# Designing a minibinder for an acyl carrier protein

How can a small protein grip a surface that mixes oily side chains, charged groups and exposed backbone? Burying nonpolar atoms is favorable, but every polar group taken out of water needs a new partner. That is the problem posed by this acyl carrier protein from Strongyloidea, whose sequence here may cover only one domain.

Target sequence: MAMLQEELTETTVEDKLRRLTTFFTSKSFDEIDMSFDLNADINVDRGYFLEMMSGALTFHFGIETDASTLESFQTLGDIAEYINSRQ

Starting minibinder, 75 residues: SLEPDAIERFRRLLAEARARRLPAIEFQFPPSATVEEARAIARRILRLFSGYLRGATLSRIADGRLGALFFLRRQ

The predicted pose of the binder on its target:
Amino acid sequence: MAMLQEELTETTVEDKLRRLTTFFTSKSFDEIDMSFDLNADINVDRGYFLEMMSGALTFHFGIETDASTLESFQTLGDIAEYINSRQ
Amino acid sequence: SLEPDAIERFRRLLAEARARRLPAIEFQFPPSATVEEARAIARRILRLFSGYLRGATLSRIADGRLGALFFLRRQ
């Protein structure tokens, strides 16, 4: 059965980003930390990943963003820092 | 109950997502939905459409409503 994850209690920005990355890539949660390279470490099209991530960030954090804004970042940690600066 | 309307709405979103090859479906519950109702509906959707879905997250979304992000299996 497909798994339902509940994030109704306090979850860090970092853990939310790791979870999202597991769905957009084939990496496991334990393989992903903030040094995850958005070029070298993803196994999917980078443009695809950035479009999906930007939508998820708007959905979860209410941040006005898009794939082109995210293209300047090198790591998942850069995205986390971006989110934290805009909350 | 919210479930029949939610299932029908999800079916339409799934058909569109598959046609456009989207990797995920963003699903918002109405403001009246309780956590218990949203959880039950999300689990039902995962069961009914398990051939297309690999998982979902249930959370509070930007406007404070309950939402779910359903992840499609790769085509």

All structures and binding outcomes here are computational predictions, and none comes from an experiment. Each step mutates the running best, initially the starting binder, and is compared with it. Residues belong to the binder unless marked as the target's.

## Step 1. G67A

G67 lies in the third strand, and its contacts are unknown because the starting design has no reliable placement on the target. What does adding a methyl group do?

Prediction: The ranking is essentially unchanged, and the starting design stays. The placement remains uncertain, leaving no contacts to interpret.

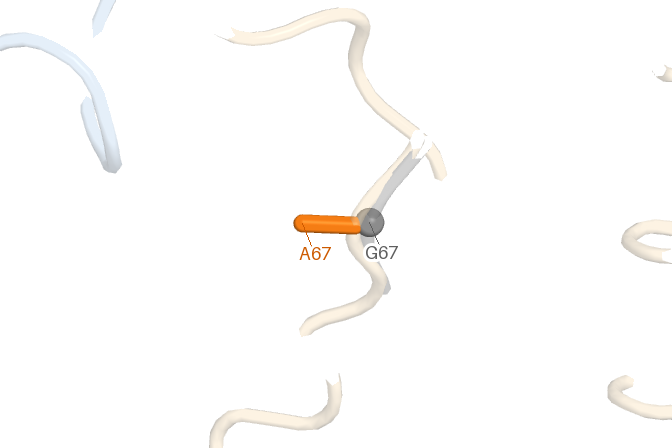
G67A, with the old binder laid onto the new pose, shows the old side chain in gray and the new in orange; target residues, blue in close-ups, are too distant to be drawn. Each close-up shows one of several predicted models, with close polar atoms joined by dashes; the discussion ignores those that don't recur across predictions.

## Step 2. L58Y

L58, in the second strand, also has no assignable contacts. How does a larger, aromatic tyrosine fare?

Prediction: It ranks worse and is dropped. Neither version docks convincingly, so the structures offer no reason.

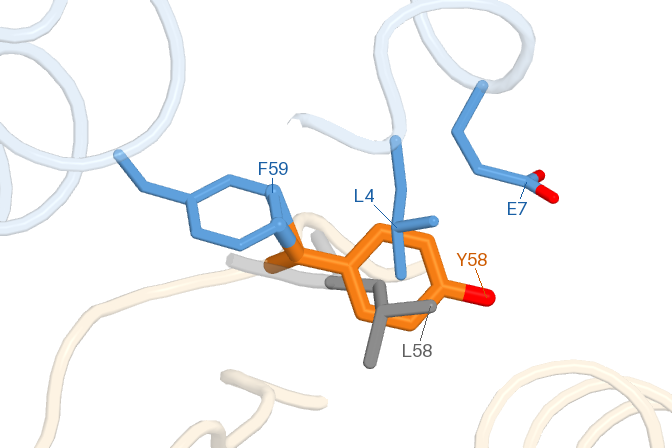
L58Y, with the old binder laid onto the new pose, beside target L4, E7 and F59.

## Step 3. A62P

A62 sits in a loop just after the second strand, with no known target partner. What happens when proline restricts its backbone?

Prediction: The design ranks better, and A62P is carried forward. A credible pose appears, with P62 grazing target F59, H60, F61 and G62. Such light contact suggests that proline helps mainly by shaping the loop.

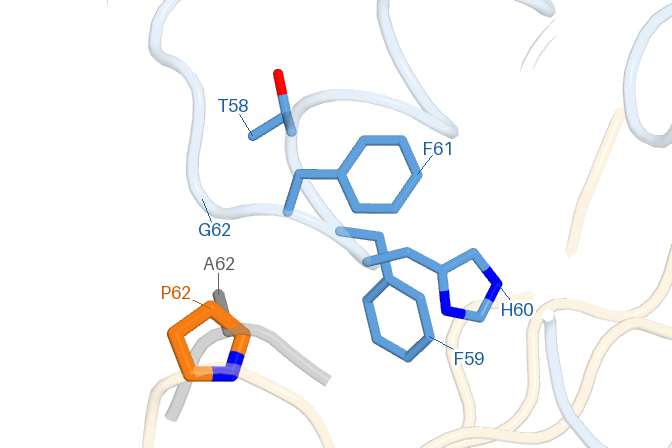
A62P beside target residues T58 through G62.

## Step 4. I61T

I61, in the second strand, rests against target F59. What follows from threonine, similarly branched but smaller and polar?

Prediction: A weaker binder is expected, and I61 stays. The pose becomes uncertain, perhaps because a hydroxyl is a poor substitute for hydrocarbon against the phenyl ring.

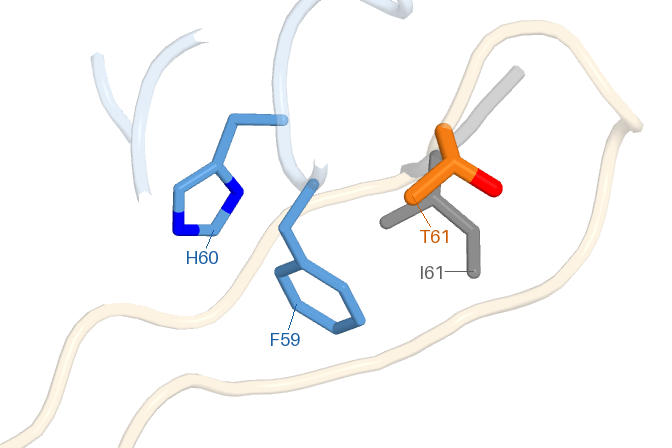
I61T laid onto the earlier design's pose, near target F59 and H60.

## Step 5. R39P

R39, in the second helix, lies against target E6 and forms a salt bridge with it. What does proline do here?

Prediction: The variant ranks far worse and is discarded. No dependable pose remains. Proline removes the positive charge and the backbone NH, so both a lost salt bridge and a disturbed helix may contribute.

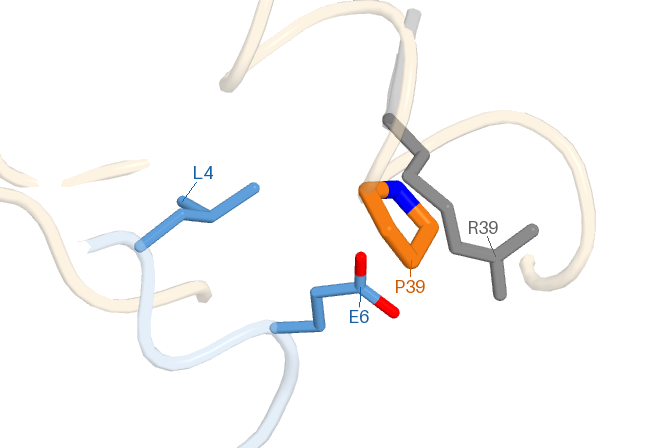
R39P laid onto the earlier design's pose, near target L4 and E6.

## Step 6. Q28I and T57I

Q28, in the first strand, only brushes target F59. T57, in the second, contacts target F23 and hydrogen-bonds to target H60. How does isoleucine at both positions compare?

Prediction: This design ranks far better and becomes the running best. I28 settles against target F59, while I57 reaches target E7, R19, L20 and F23. Elsewhere, V35 and L58 gain contact with target L8, and P62 with target H60. Greater burial of nonpolar surface is a likely reason, though this step cannot divide the credit between the mutations.

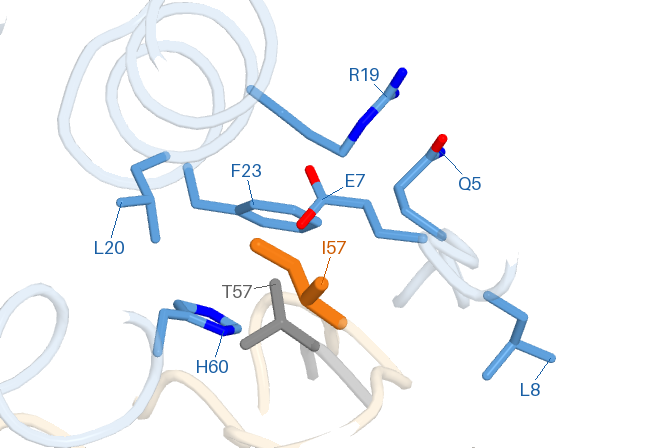
T57I among target residues including E7, R19, L20, F23 and H60.

## Step 7. R43I

R43, in the second helix, makes only glancing contact with target L4 and E6. What comes of trading its charge for isoleucine?

Prediction: The trade ranks worse, so R43 remains. I43 meets target L4, A24 meets target M52, and the L72 backbone hydrogen-bonds to target Y48. However, V35 loses target L8 and F71 loses target F24. These losses, or the removal of a positive charge near target E6, may outweigh the gains.

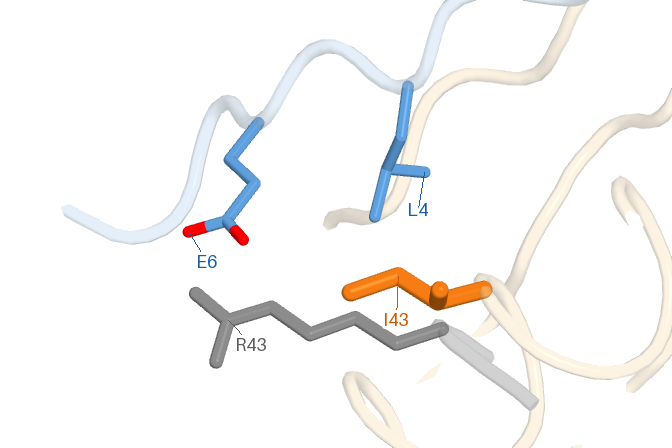
R43I beside target L4 and E6.

## Step 8. I57T

I57 contacts target E7, R19, L20 and F23. What happens if it returns to threonine while I28 stays?

Prediction: Binding is expected to be much weaker, and I57 is retained. T57 touches target F23 and recovers its hydrogen bond to target H60, and R43 gains a salt bridge with target E6, but P62 loses target H60. This reversal isolates position 57: isoleucine matters, probably because its broader packing is worth more than threonine's hydrogen bond.

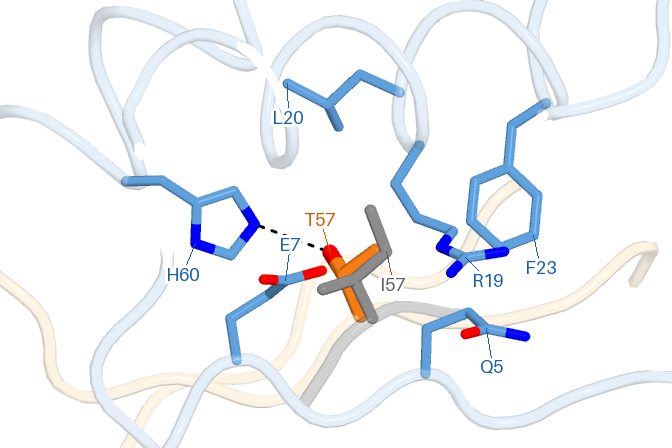
I57T with nearby target residues including R19, L20, F23 and H60.

## Step 9. A24T

A24, in the first strand, has no consistent contact with the target. How does threonine fare there?

Prediction: It ranks better, and A24T joins the running best. T24 has no persistent partner at this step either, so contacts do not explain the gain. Threonine's general preference for strands may help steady the fold.

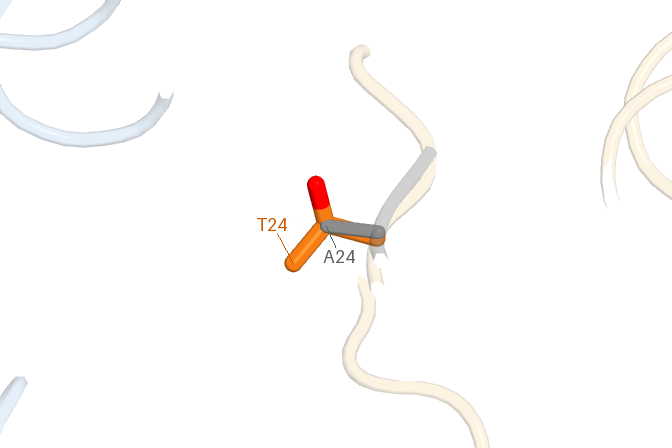
A24T, with no target residue near enough to be drawn.

## Step 10. R73L

R73, in the loop after the third strand, just grazes target A2. What is the effect of leucine?

Prediction: The design ranks far worse and is set aside. It has no trustworthy pose, which so faint an original contact does not explain.

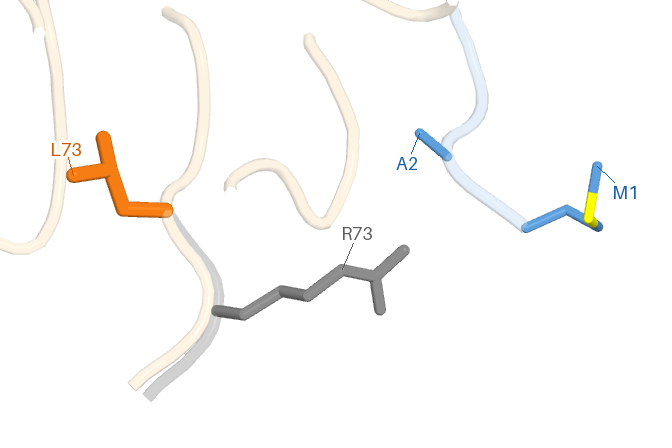
R73L laid onto the earlier design's pose, near target M1 and A2.

## Step 11. R39Y and R74M

Helical R39 forms its salt bridge with target E6, while R74, in the terminal loop, leans on target Y48. How do tyrosine and methionine compare with these arginines?

Prediction: Together they rank far worse, and neither is kept. Y39 contacts target L4 and E6 without a salt bridge, and M74 still meets target Y48. I57 loses target R19, and L58 loses target E6 and L8. The missing charge pair would fit step 5 too, but either mutation could be responsible.

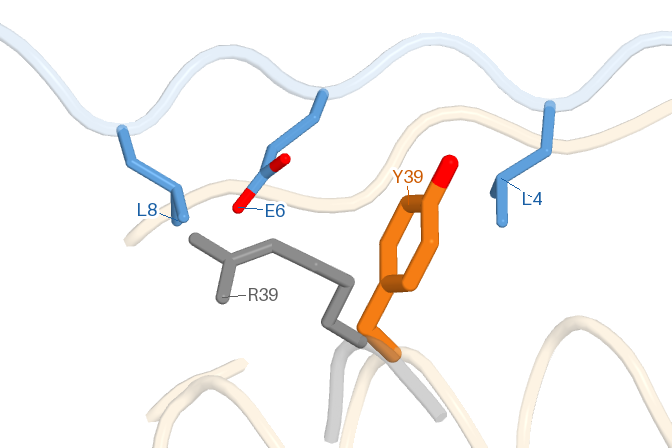
R39Y beside target L4, E6 and L8.

## Step 12. F71L

F71, in the third strand, nestles against target L20, F23 and F24. What happens with leucine, also hydrophobic but smaller?

Prediction: The variant is expected to be a weaker binder, so F71 stays. L71 touches target F23 and M52 but not L20 or F24. R54 also loses its hydrogen bond to the backbone of target F23, and I57 loses target R19. The phenyl ring probably fills this aromatic patch more completely.

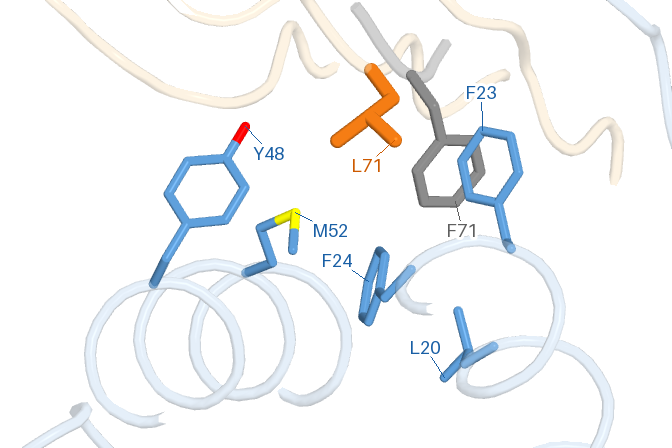
F71L among target L20, F23, F24, Y48 and M52.

## Step 13. L69R

L69, also in the third strand, lies against target A56 and F59. What does a long, charged arginine do here?

Prediction: It ranks far worse and is rejected. The binder can no longer be placed reliably, plausibly because these nonpolar partners cannot compensate for taking a charge out of water.

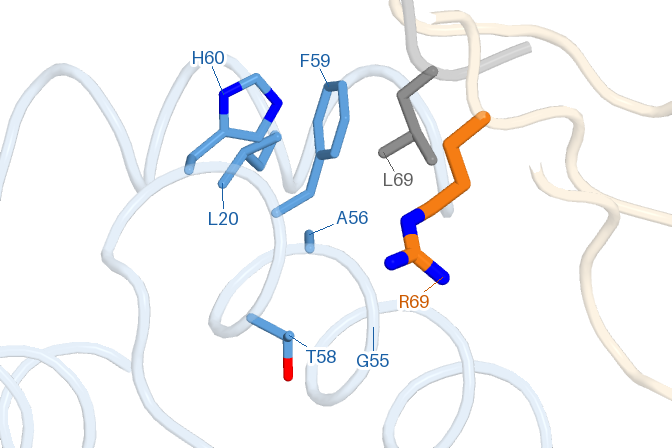
L69R near target residues including L20, A56 and F59.

## Step 14. L46A

L46, in the second helix, contacts target A2 and L4. What follows from trimming it to alanine?

Prediction: A stronger binder is expected, and L46A is carried forward. A46 has no lasting target contact, but R54 now hydrogen-bonds to target N43 and touches target V44, while R74 forms a salt bridge with target D45. Removing bulk may let the binder settle toward this target loop.

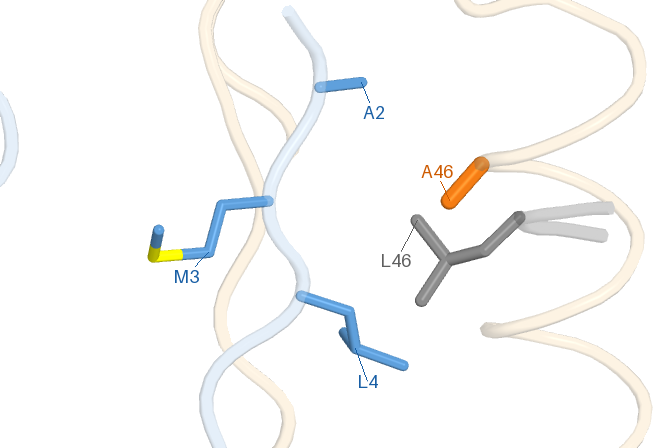
L46A beside target A2, M3 and L4.

## Step 15. L58Y and R73L

L58 makes backbone hydrogen bonds with the backbone of target Q5 and E7, and lies against target E6 and L8. Loop residue R73 now brushes target Y48. How do tyrosine and leucine fare together in this setting?

Prediction: The pair ranks far worse, leaving the running best unchanged. Y58 pairs instead with the backbone of target E6 and L8 and rests on target E7, while L73 still skims target Y48. I57 gains target H60, but P23 loses target Y48, and R39 loses target E6, salt bridge included. The shifted strand pairing may be costly. Each mutation also ranks worse alone in an earlier design, so neither takes sole blame.

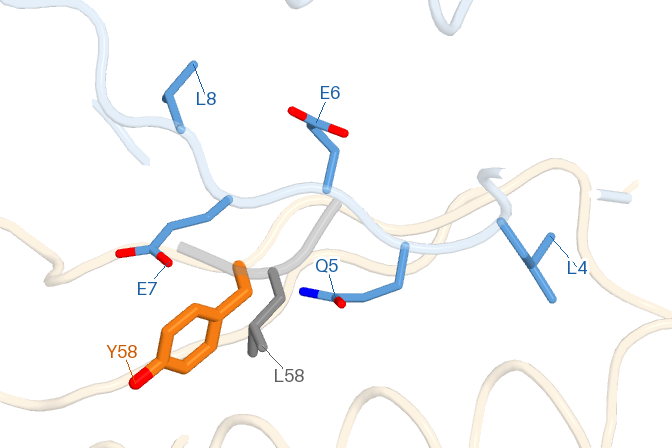
L58Y alongside target residues L4 through L8.

## Step 16. G55E

G55, in the second strand, lightly touches target M3 and F23. What happens when it acquires a glutamate side chain?

Prediction: Far weaker binding is predicted, and glycine stays. No reliable pose emerges. There may be too little room for a side chain, or the charge may be unwelcome between nonpolar neighbors.

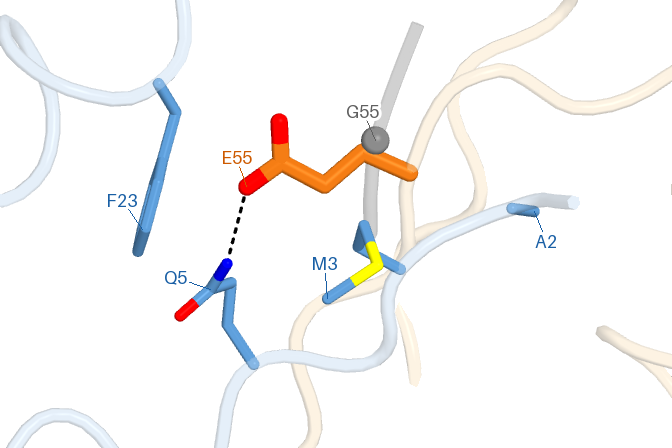
G55E near target A2, M3, Q5 and F23.

## Step 17. A56G

The binder's A56, in the second strand, hydrogen-bonds backbone to backbone with target M3 and Q5. What does removing its methyl group do?

Prediction: The design ranks far worse and is not kept. The backbone bonds persist and I57 gains target E7 and H60, but R54 loses target N43 and V44. Glycine's flexibility may loosen the strand that positions R54.

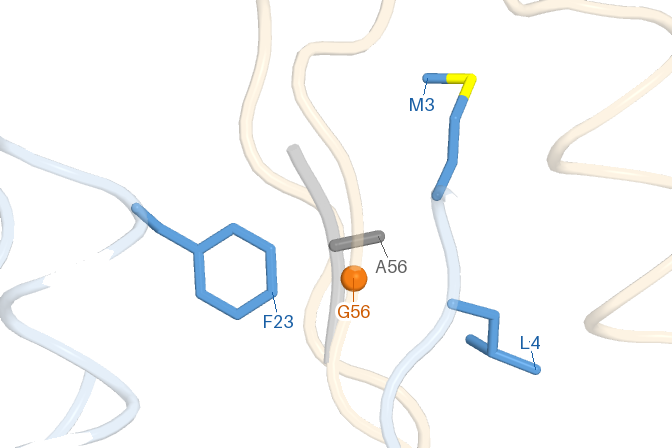
A56G beside target M3, L4 and F23.

## Step 18. A56L

The binder's A56 pairs with the backbone of target M3 and Q5. How does the larger leucine compare?

Prediction: Leucine ranks far worse too, so alanine remains. L56 keeps the backbone bonds and touches target L4, and S50 hydrogen-bonds to the backbone of target A2. However, A42 loses target L4, and R54 again loses target N43 and V44. Alanine may suit this position by being stiffer than glycine without crowding its neighbors as leucine might.

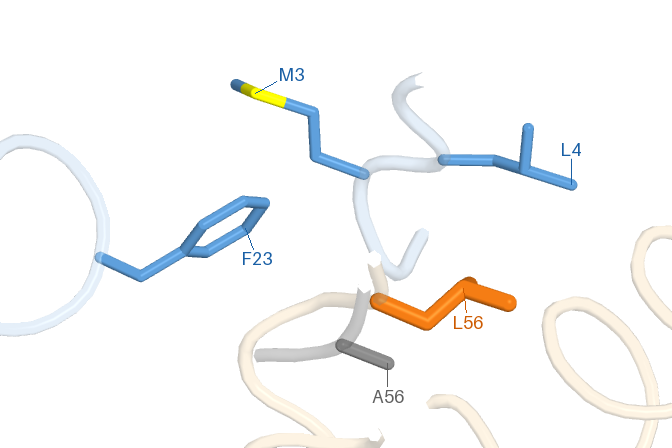
A56L beside target M3, L4 and F23.

## The resulting design

The overall best comes from step 14. It carries A24T, Q28I, L46A, T57I and A62P, ranks far better than the start, and has a confidently predicted interface.

Final sequence: SLEPDAIERFRRLLAEARARRLPTIEFIFPPSATVEEARAIARRIARLFSGYLRGAILSRIPDGRLGALFFLRRQ

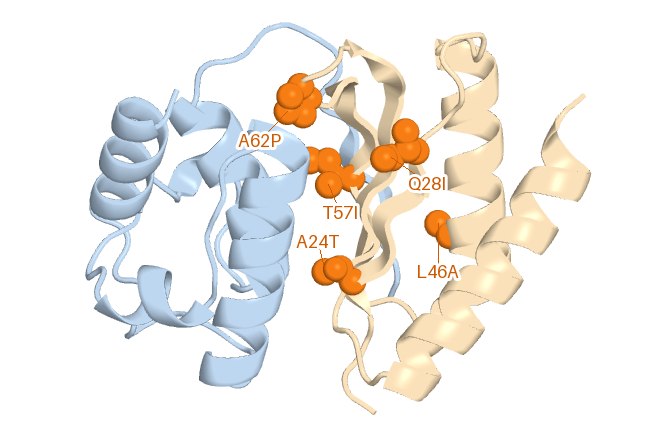
The whole final complex, with the target pale blue, the binder pale orange and the side chains that differ from the start as orange spheres.

## What this target wants from a binder

The predictions favor a binder strand that pairs with the target's N-terminal strand, with A56 and L58 bonding to the backbone of target M3, Q5 and E7. Side chains matter along this edge: glycine is preferred to glutamate at 55, alanine to glycine or leucine at 56, and leucine to tyrosine at 58.

Against the target's helices, they favor hydrophobic side chains. I57 covers target L20 and F23, aromatic F71 meets target F23, F24, M52 and A56, and I28, I61 and L69 gather around target F59. Nearby, proline suits the loop at 62 and threonine the strand at 24, where it touches target M52 in the final model.

Around this core, the model places arginines with polar partners: R39 with target E6, R54 with target N43, and R74 with target D45, although the last two arginines are never tested individually. The predictions also prefer alanine to leucine at 46. They discourage polar or charged replacements in the hydrophobic core, proline at helical position 39, and the aliphatic replacements tried for R43 and R73, even though those arginines make little contact.